A phenylalanine sitting just past the end of a helix, with aspartates on either side, is the most distinctive residue of this site on an FCP1 homology domain-containing protein from Bacillales. The binder is an antibody Fv.

Target sequence: MKLIFLDIDGVLVTSNSLIPSDKYFGHTFDPNCVRKFIEILTATKAKIVISSSWREGRTLTQLQSIFRANGLEDCVIGVTPSFNDETIRGIEIQTYLDAFDDLEGFVIIDDEEEMGELEPFLVVTDFRTGITESVKDDVINRLMMNKQ

Starting design: VH: DVQLQESGPSLVKPSQTLSLTCSVTGDSITRSDWSWIRKFPGNRLEYMGYVSYSGIASYNPSLKSRISITRDTSKNQYYLDLNSVTTEDTATYYCANKGLRYWGQGTLVTVSA VL: DIVLTQSPATLSVTPGNSVSLSCRASQSIENLLHWYQQKSHESPRLLIKFAYIQNSGIPSRFSGSGSGTDFTLSINSVETEDFGMYFCQQIYSINPTFGGGTKLEIK

This is the structural model for those sequences.
């Protein structure tokens, strides 16, 4: 199994495409980012674990419905734990990873850089553009080369 | 394969410090987080705390005034110190990785006069 | 702390029959719950992670379901090797807690 630990703001929701949803409280995903993310999922068969603040106050079923509303079906399998404001996101992600001993690979897609020891696995996005062509290529390369 | 082995005394007197060692083979302790868990008579499990890959410890709040988890990377070992024990600290003590996928075999520690 | 209540405390079953073990959380923990098996004189073994993901190498007769506060471990067609203790554990909080366990024994 391959995993993507996914932020949403600055990754799928960009400052260049701030359009409110009519289906849930929040913004729609940027269509340019969604197309590139579909290419990632098609190429890698990776599953998504939500690390975003969007997981706060929402159930996994609600997050899955939000992704479906944006054309991303059957890809979200879980959320990282949400500890407290003093806990860096890398610790929450590592807590999720601790349950696996044979993971084929993982990446983190986030516009924030503070991941502690997980920084080597981070693909950093620009908040304005999110998942670009270069981000897509980097994510695919990392997930497909870690098989070796 | 990662293997963990607990060692230390099986009998400790009340008010003393319970000290245990976990020896890890098959991987470096600097590559993971490592925990202590105990199982009381009656099968209740309690997570005691862990030491991170970088040497920072996190403790169960109910124990934090009495517990210390440390490591020695040159020996590939990590340690439990539990101060001021009472008979209620009698349990089987396990070392394990933080994800609880690899466990030692456990060591029974009895606290009695 | 998050309290996990497991029921029943003891479950007697004839091999070949199916069983369900319950774990209830004192607050919503999403799907951040693991199931462990501990056979006599063995260390605990992770069975199901994140409520429903089967751990590598675990027989397909073990499955998990639930989210929020109510969780179930199902064992389809119990085998003689399955007897022992079963524990749930939450990883929702930074201080993970365990349920009190269910003993699965031969009827």
């Amino acid at each position: 199994m391959k995993l993507i630990f996914l932020d949403i703001d600055g990754v799928l929701v960009t400052s260049n495409s701030l359009i409110p949803s009519d289906k849930y409280f929040g913004h729609t995903f940027d269509p340019n980012c969604v197309r590139k993310f579909i290419e990632i999922l098609t190429a890698t068969k990776a599953k998504i674990v939500i690390s975003s603040s969007w997981r706060e106050g929402r159930t996994l079923t609600q997050l899955q419905s939000i992704f479906r509303a944006n054309g991303l079906e059957d890809c979200v399998i879980g959320v990282t734990p949400s500890f407290n404001d003093e806990t860096i996101r890398g610790i929450e992600i590592q807590t999720y990873l601790d349950a696996f001993d044979d993971l084929e690979g993982f990446v983190i897609i986030d516009d924030e850089e503070e991941m502690g020891e997980l920084e080597p696995f981070l693909v950093v996005t620009d908040f304005r553009t999110g998942i670009t062509e270069s981000v897509k290529d980097d994510v695919i390369n990392r997930l497909m080369m870690n098989k070796q | 394969d990662v293997q963990l082995q607990e060692s230390g005394p099986s009998l400790v007197k009340p008010s003393q410090t319970l000290s245990l060692t976990c020896s890890v083979t098959g991987d470096s302790i600097t590559r993971s987080d490592w925990s202590w868990i105990r199982k009381f008579p009656g099968n209740r499990l309690e997570y005691m705390g862990y030491v991170s890959y970088s040497g920072i410890a996190s403790y169960n709040p109910s124990l934090k005034s009495r517990i210390s988890i440390t490591r020695d990377t040159s020996k590939n070992q990590y340690y439990l110190d539990l101060n001021s024990v009472t008979t209620e600290d009698t349990a089987t003590y396990y070392c394990a990785n933080k994800g609880l996928r690899y466990w030692g075999q456990g060591t029974l520690v009895t606290v009695s006069a | 702390d998050i309290v996990l209540t497991q029921s029943p405390a003891t479950l007697s079953v004839t091999p070949g029959n199916s069983v369900s073990l319950s774990c209830r959380a004192s607050q919503s923990i999403e799907n951040l719950l693991h199931w462990y098996q501990q056979k006599s004189h063995e260390s605990p073994r992770l069975l199901i992670k994140f409520a429903y993901i089967q751990n590598s190498g675990i027989p397909s007769r073990f499955s998990g379901s639930g989210s929020g506060t109510d969780f179930t471990l199902s064992i389809n067609s119990v085998e003689t090797e399955d007897f022992g203790m079963y524990f749930c554990q939450q990883i929702y909080s930074i201080n993970p807690t365990f349920g009190g366990g269910t003993k699965l024994e031969i009827k």

The structures and outcomes described here are all computed, and none has been checked by experiment. Numbering is sequential along each chain. Binder residues are marked VH or VL, and unmarked residues belong to the target.

At the start, VL K49, VL F50 and VH R101 gather around that phenylalanine, F100. VH K98 pairs with the target's D98, while CDR-L1 lies against V79 and P81.

## Design 1: VH 99 and VL 92

VH G99→S + VL Y92→F versus the parent sequence, here the starting design: a large predicted binding advantage to the parent. In CDR-H3, the glycine only grazes D98, whereas serine presses against it and hydrogen-bonds to its backbone. However, the salt bridge from VH K98 to D98 disappears. The CDR-L3 ring stays at the fringe of P81 and F83. The serine may disturb its loop, though this pair cannot separate the effects.

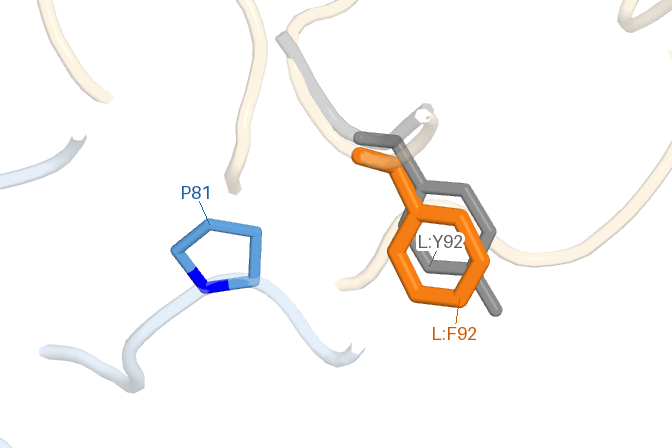
VL Y92→F near target P81, with the old side chain in gray, the new one in orange and the target in blue. These views use one predicted model apiece and draw its polar contacts as dashes; a bond that most other predictions lack is treated as absent in the text.

## Design 2: VH 101 and VL 91

VH R101→G + VL I91→L, compared with the parent sequence, produces looser predicted binding. The CDR-H3 arginine lies along A99, F100 and D101, hydrogen-bonds to the D98 backbone and forms a salt bridge with D101. Glycine keeps none of this, although VH Y102 comes to rest on D101. Either side chain at VL 91 in CDR-L3 only brushes P81, F83 and T95, so the missing arginine is the likelier cause.

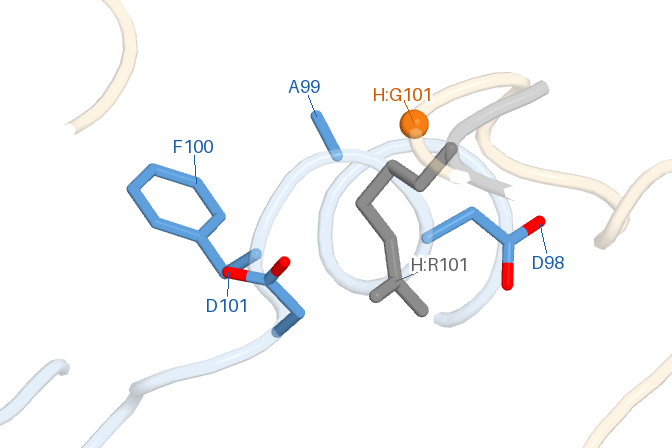
VH R101→G beside target D98, A99, F100 and D101.

## Design 3: VH 101 and VL 52

If VH R101→S + VL Y52→I is made, binding is likely to be poorer than the parent's. Serine scarcely reaches D101, leaving the arginine's contacts unreplaced. In CDR-L2, the tyrosine's hydrogen bond to the I77 backbone goes, and isoleucine finds no lasting contact. Either loss could contribute.

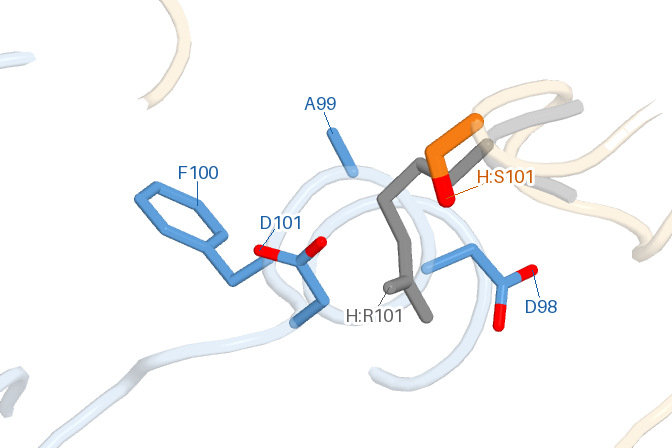
VH R101→S with target residues D98 to D101.

## Design 4: VL 30 and VL 53

Given VL E30→L + VL I53→L, the design is expected to surpass the parent sequence in binding. VL 30 in CDR-L1 rests on V79 before and after, but leucine offers that nonpolar valine a hydrocarbon partner without a charge to keep hydrated. VL 53 in CDR-L2 stays marginal near I77 and Y96, and now skims F100 too. The better chemical match at VL 30 is a plausible explanation, though unproven. Both mutations are carried forward.

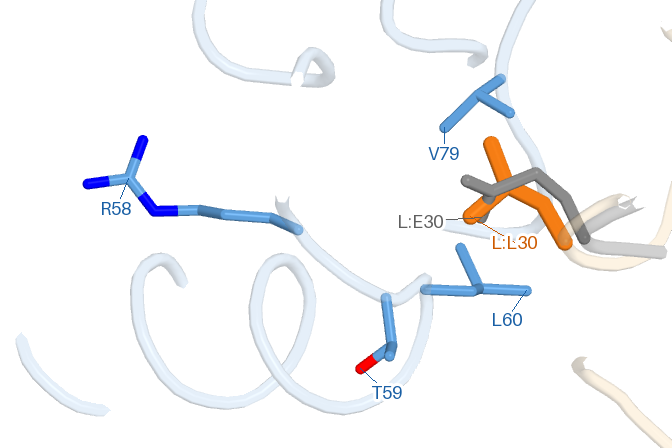
VL E30→L near target R58, T59, L60 and V79.

## Design 5: VL 30

VL L30→F versus the parent sequence: the predicted advantage goes to the new design. Leucine meets only V79, while the larger ring also reaches R55, R58, T59 and L60. Nearby, VL L32 gains contact with Y96 and VL L53 with F100, although VL Y52 loses its bond to I77. This single mutation earns the credit, probably by covering more surface, since even arginine and threonine have carbon atoms for a ring to lean on. It joins the parent sequence.

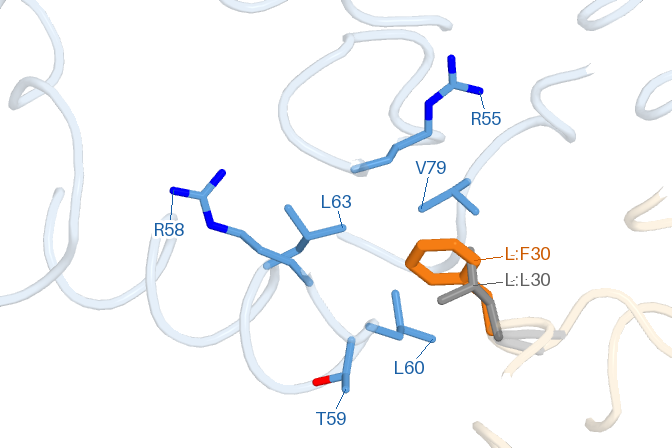
VL L30→F among target R55, R58, T59, L60, L63 and V79.

## Design 6: VH 101 and VL 32

Compared with the parent sequence, VH R101→K + VL L32→N gives roughly equivalent predicted binding. Lysine preserves the D101 salt bridge, moves the backbone hydrogen bond from D98 to A99 and leaves F100. In CDR-L1, asparagine trades leucine's packing against V79, P81 and Y96 for a bond to the V79 backbone, while VL Y92 settles onto P81. Gains and losses seem to balance, and neither mutation is kept.

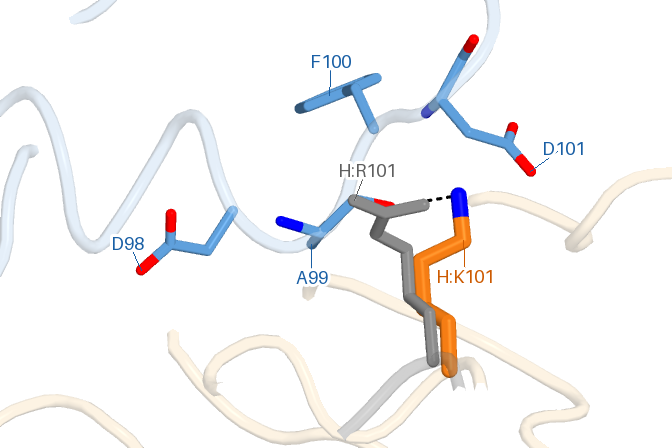
VH R101→K alongside target D98, A99, F100 and D101.

## Design 7: VL 55

If VL N55→H is made, binding is expected to be comparable to the parent's. The CDR-L2 asparagine has no stable target partner, and histidine adds a hydrogen bond to D101. Such a bond may gain little because it replaces bonds to water. The parent stands.

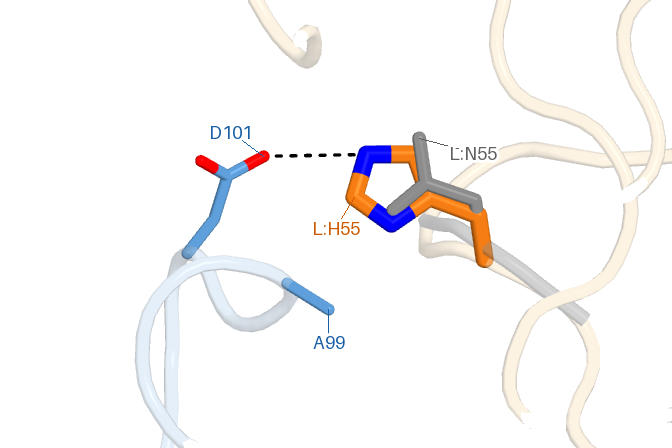
VL N55→H near target A99 and D101.

## Design 8: VH 101 and VL 94

Given VH R101→I + VL I94→Q, the design is expected to bind better than the parent sequence. The new isoleucine gives up the arginine's salt bridge and hydrogen bond, yet still lies against A99, F100 and D101. In CDR-L3, glutamine retains the contact with F83 and adds a hydrogen bond to N84. Elsewhere, VH K98 closes against D98, VL Y52 regains its bond to I77, and VL L53 leaves F100.

Both mutations are kept, and neither can be credited alone. Set beside the glycine and serine designs, the result suggests that filling the space at VH 101 matters more than charge.

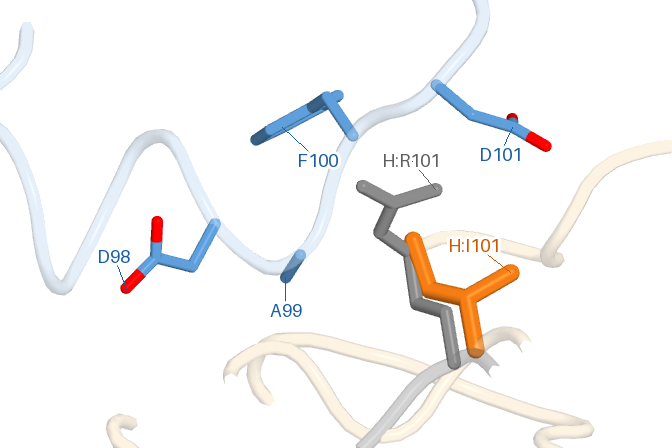
VH R101→I beside target residues D98 to D101.

## Design 9: VL 50

VL F50→Q versus the parent sequence: the parent has the advantage in predicted binding. The CDR-L2 phenylalanine nestles against Y96, A99 and F100. Glutamine keeps the aromatic neighbours and bonds to the Y96 backbone, but gives up A99, and VH K98 loses its hydrogen bond to T95. New contacts, including VL H34 with A99 and a salt bridge from VL K49 to D102, do not compensate. This nonpolar patch appears to prefer a ring to an amide.

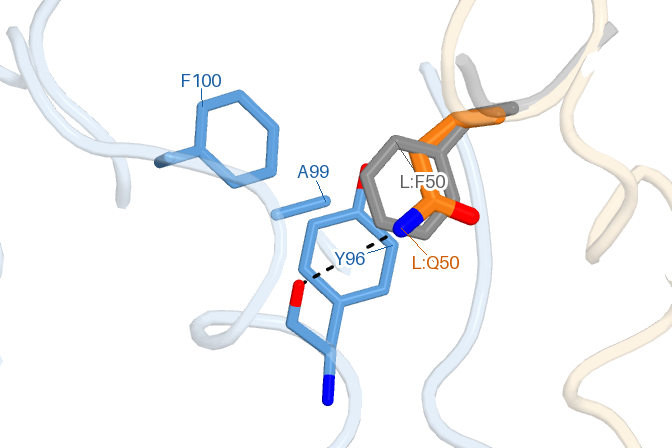
VL F50→Q with target Y96, A99 and F100.

## Design 10: VH 98 and VH 99

VH K98→H + VH G99→R produces much looser predicted binding than the parent sequence. Histidine hydrogen-bonds to D98 but, being shorter and mostly neutral, replaces neither the lysine's salt bridge nor its bond to T95. Arginine, in place of the almost uninvolved glycine, contacts D98 and F100 and bonds to the F100 backbone. Meanwhile VH I101 comes off F100 and VH Y102 off D101. Lost charge pairing and crowding could both be responsible.

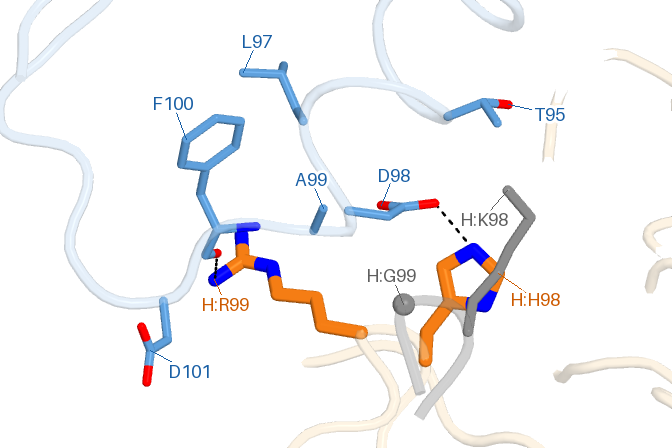
VH K98→H + VH G99→R near target T95 and L97 to D101.

## Design 11: VL 30 and VL 53

If VL F30→H + VL L53→T is made, binding is predicted to be poorer than the parent's. Histidine stays on T59 and V79 and bonds to the backbones of R55 and R58, but lacks the phenylalanine's packing against R55 and L60. Threonine largely withdraws from M1, where the leucine rests in this parent. Both changes give up nonpolar contact, which the new bonds apparently cannot repay.

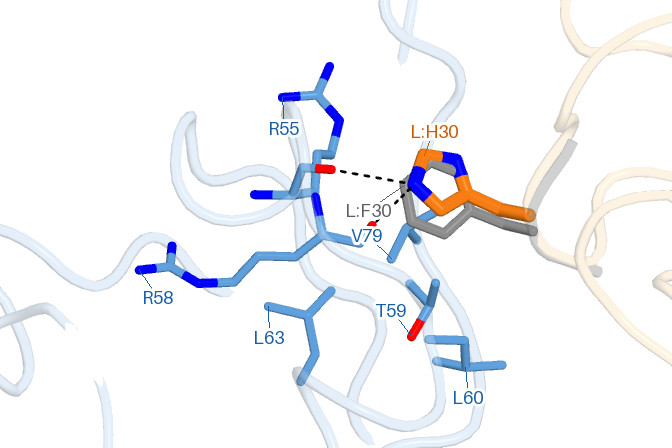
VL F30→H among target R55, R58, T59, L60, L63 and V79.

## Design 12: VH 99

Given VH G99→Y, the design is expected to fall far short of the parent sequence in binding. Glycine hardly meets the target, whereas tyrosine lies against T95, D98 and A99. Yet VH I101 loses its packing with F100 and D101, and VH Y102 its packing with D101. Here the mutation at VH 99 acts alone. Together with the serine and arginine designs, it suggests that CDR-H3 needs glycine's small size or backbone freedom to seat its other residues.

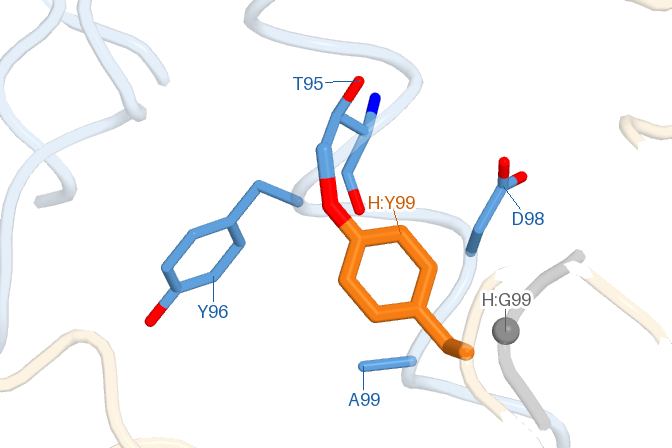
VH G99→Y beside target T95, Y96, D98 and A99.

## Design 13: VH 101 and VL 30

VH I101→A + VL F30→S versus the parent sequence: predicted binding strongly favors the parent. Alanine abandons A99, F100 and D101 and merely brushes D98. Serine keeps only a trace of contact with V79 from the patch the ring covers. VH Y102 also loses its bond to D101, and VL L32 leaves Y96. The small side chains probably leave both areas underfilled, though their shares of the loss are unknown.

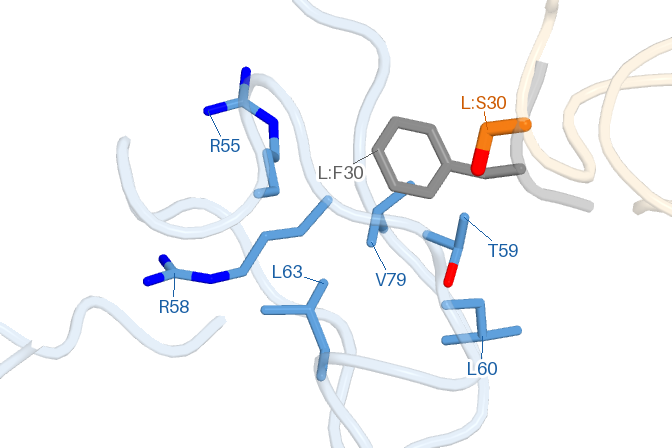
VL F30→S with target R55, R58, T59, L60, L63 and V79.

## Design 14: VH 101

VH I101→L, compared with the parent sequence, gives about the same predicted binding. Leucine covers A99, F100 and D101 as isoleucine does, although VH K98 sits less snugly on D98. Nonpolar bulk seems to count for more here than where the side chain branches. Isoleucine stays.

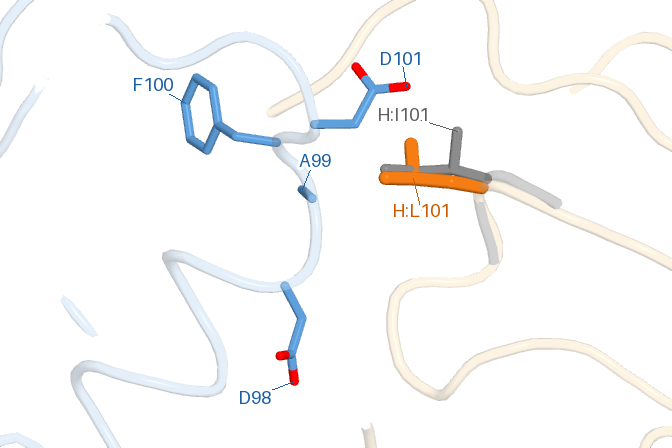
VH I101→L alongside target residues D98 to D101.

## Design 15: VL 52

If VL Y52→W is made, binding is expected to remain close to the parent's. The tyrosine's hydrogen bond to the I77 backbone gives way to tryptophan resting against the same residue. The exchange appears even, and tyrosine is retained.

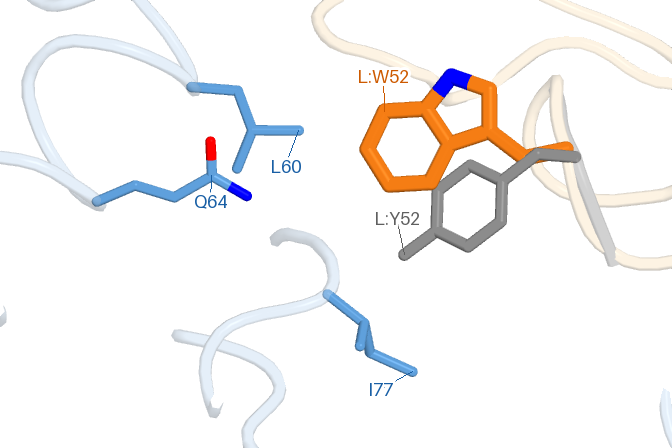
VL Y52→W near target L60, Q64 and I77.

## Design 16: VH 53

Given VH Y53→V, the design is expected to roughly equal the parent sequence in binding. The CDR-H2 tyrosine both touches and hydrogen-bonds to E117, while valine only touches it. That bond therefore seems to contribute little. The parent is unchanged.

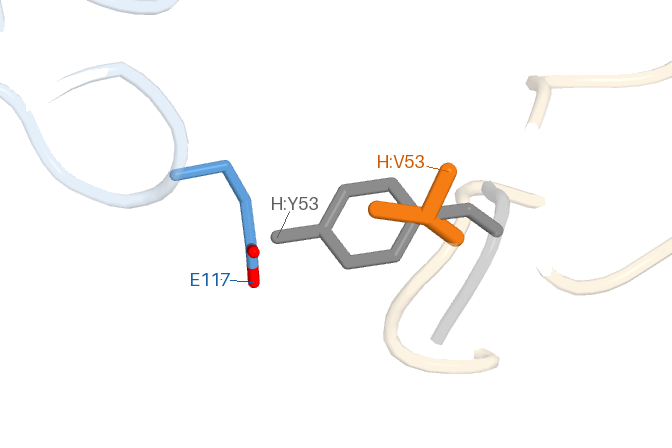
VH Y53→V next to target E117.

## Design 17: VL 31

VL N31→F versus the parent sequence: a large predicted advantage to the parent. The CDR-L1 asparagine fits against L60 and hydrogen-bonds to the I77 backbone. With phenylalanine, the model yields no reliable arrangement, so new contacts cannot explain the result. Losing the bond and adding bulk in a confined spot are both possible causes.

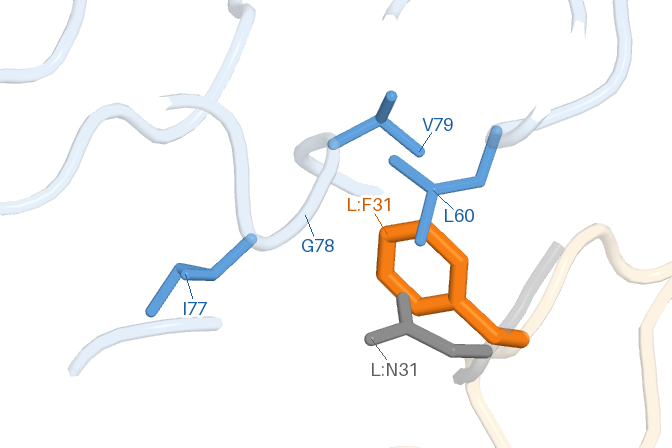
VL N31→F near target L60, I77, G78 and V79.

## What this target wants

The best sequence overall is design 8, which is predicted to bind far better than the start. It differs from the start by VH R101→I + VL E30→F + VL I53→L + VL I94→Q.

Final design: VH: DVQLQESGPSLVKPSQTLSLTCSVTGDSITRSDWSWIRKFPGNRLEYMGYVSYSGIASYNPSLKSRISITRDTSKNQYYLDLNSVTTEDTATYYCANKGLIYWGQGTLVTVSA VL: DIVLTQSPATLSVTPGNSVSLSCRASQSIFNLLHWYQQKSHESPRLLIKFAYLQNSGIPSRFSGSGSGTDFTLSINSVETEDFGMYFCQQIYSQNPTFGGGTKLEIK

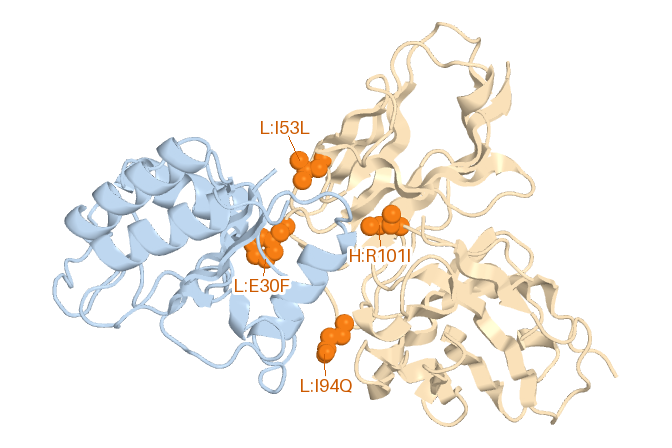
The whole final complex, with the target in pale blue, the binder in pale orange and the side chains that differ from the start as orange spheres.

The predictions favor nonpolar coverage of two target patches. Over R55, T59, L60 and V79, phenylalanine is the best residue tried at VL 30. Around Y96, A99 and F100, they favor VL F50 and a substantial side chain at VH 101, where isoleucine and leucine serve equally despite the nearby aspartates.

The favored polar residues are VH K98, facing T95 and D98, and the compact VL N31, bonded to the I77 backbone. VL Q94 may help by reaching N84, although it and VH K98 are tested only in paired mutations. VL 52, VL 55 and VH 53 each tolerate the single substitution tried there.

The predictions argue against any side chain at VH 99, a bulky ring at VL 31, very small residues at VH 101, and polar replacements for the rings at VL 30 and VL 50. An added hydrogen bond is no guarantee of improvement on this surface, so weigh each new contact against what the neighbouring residues lose.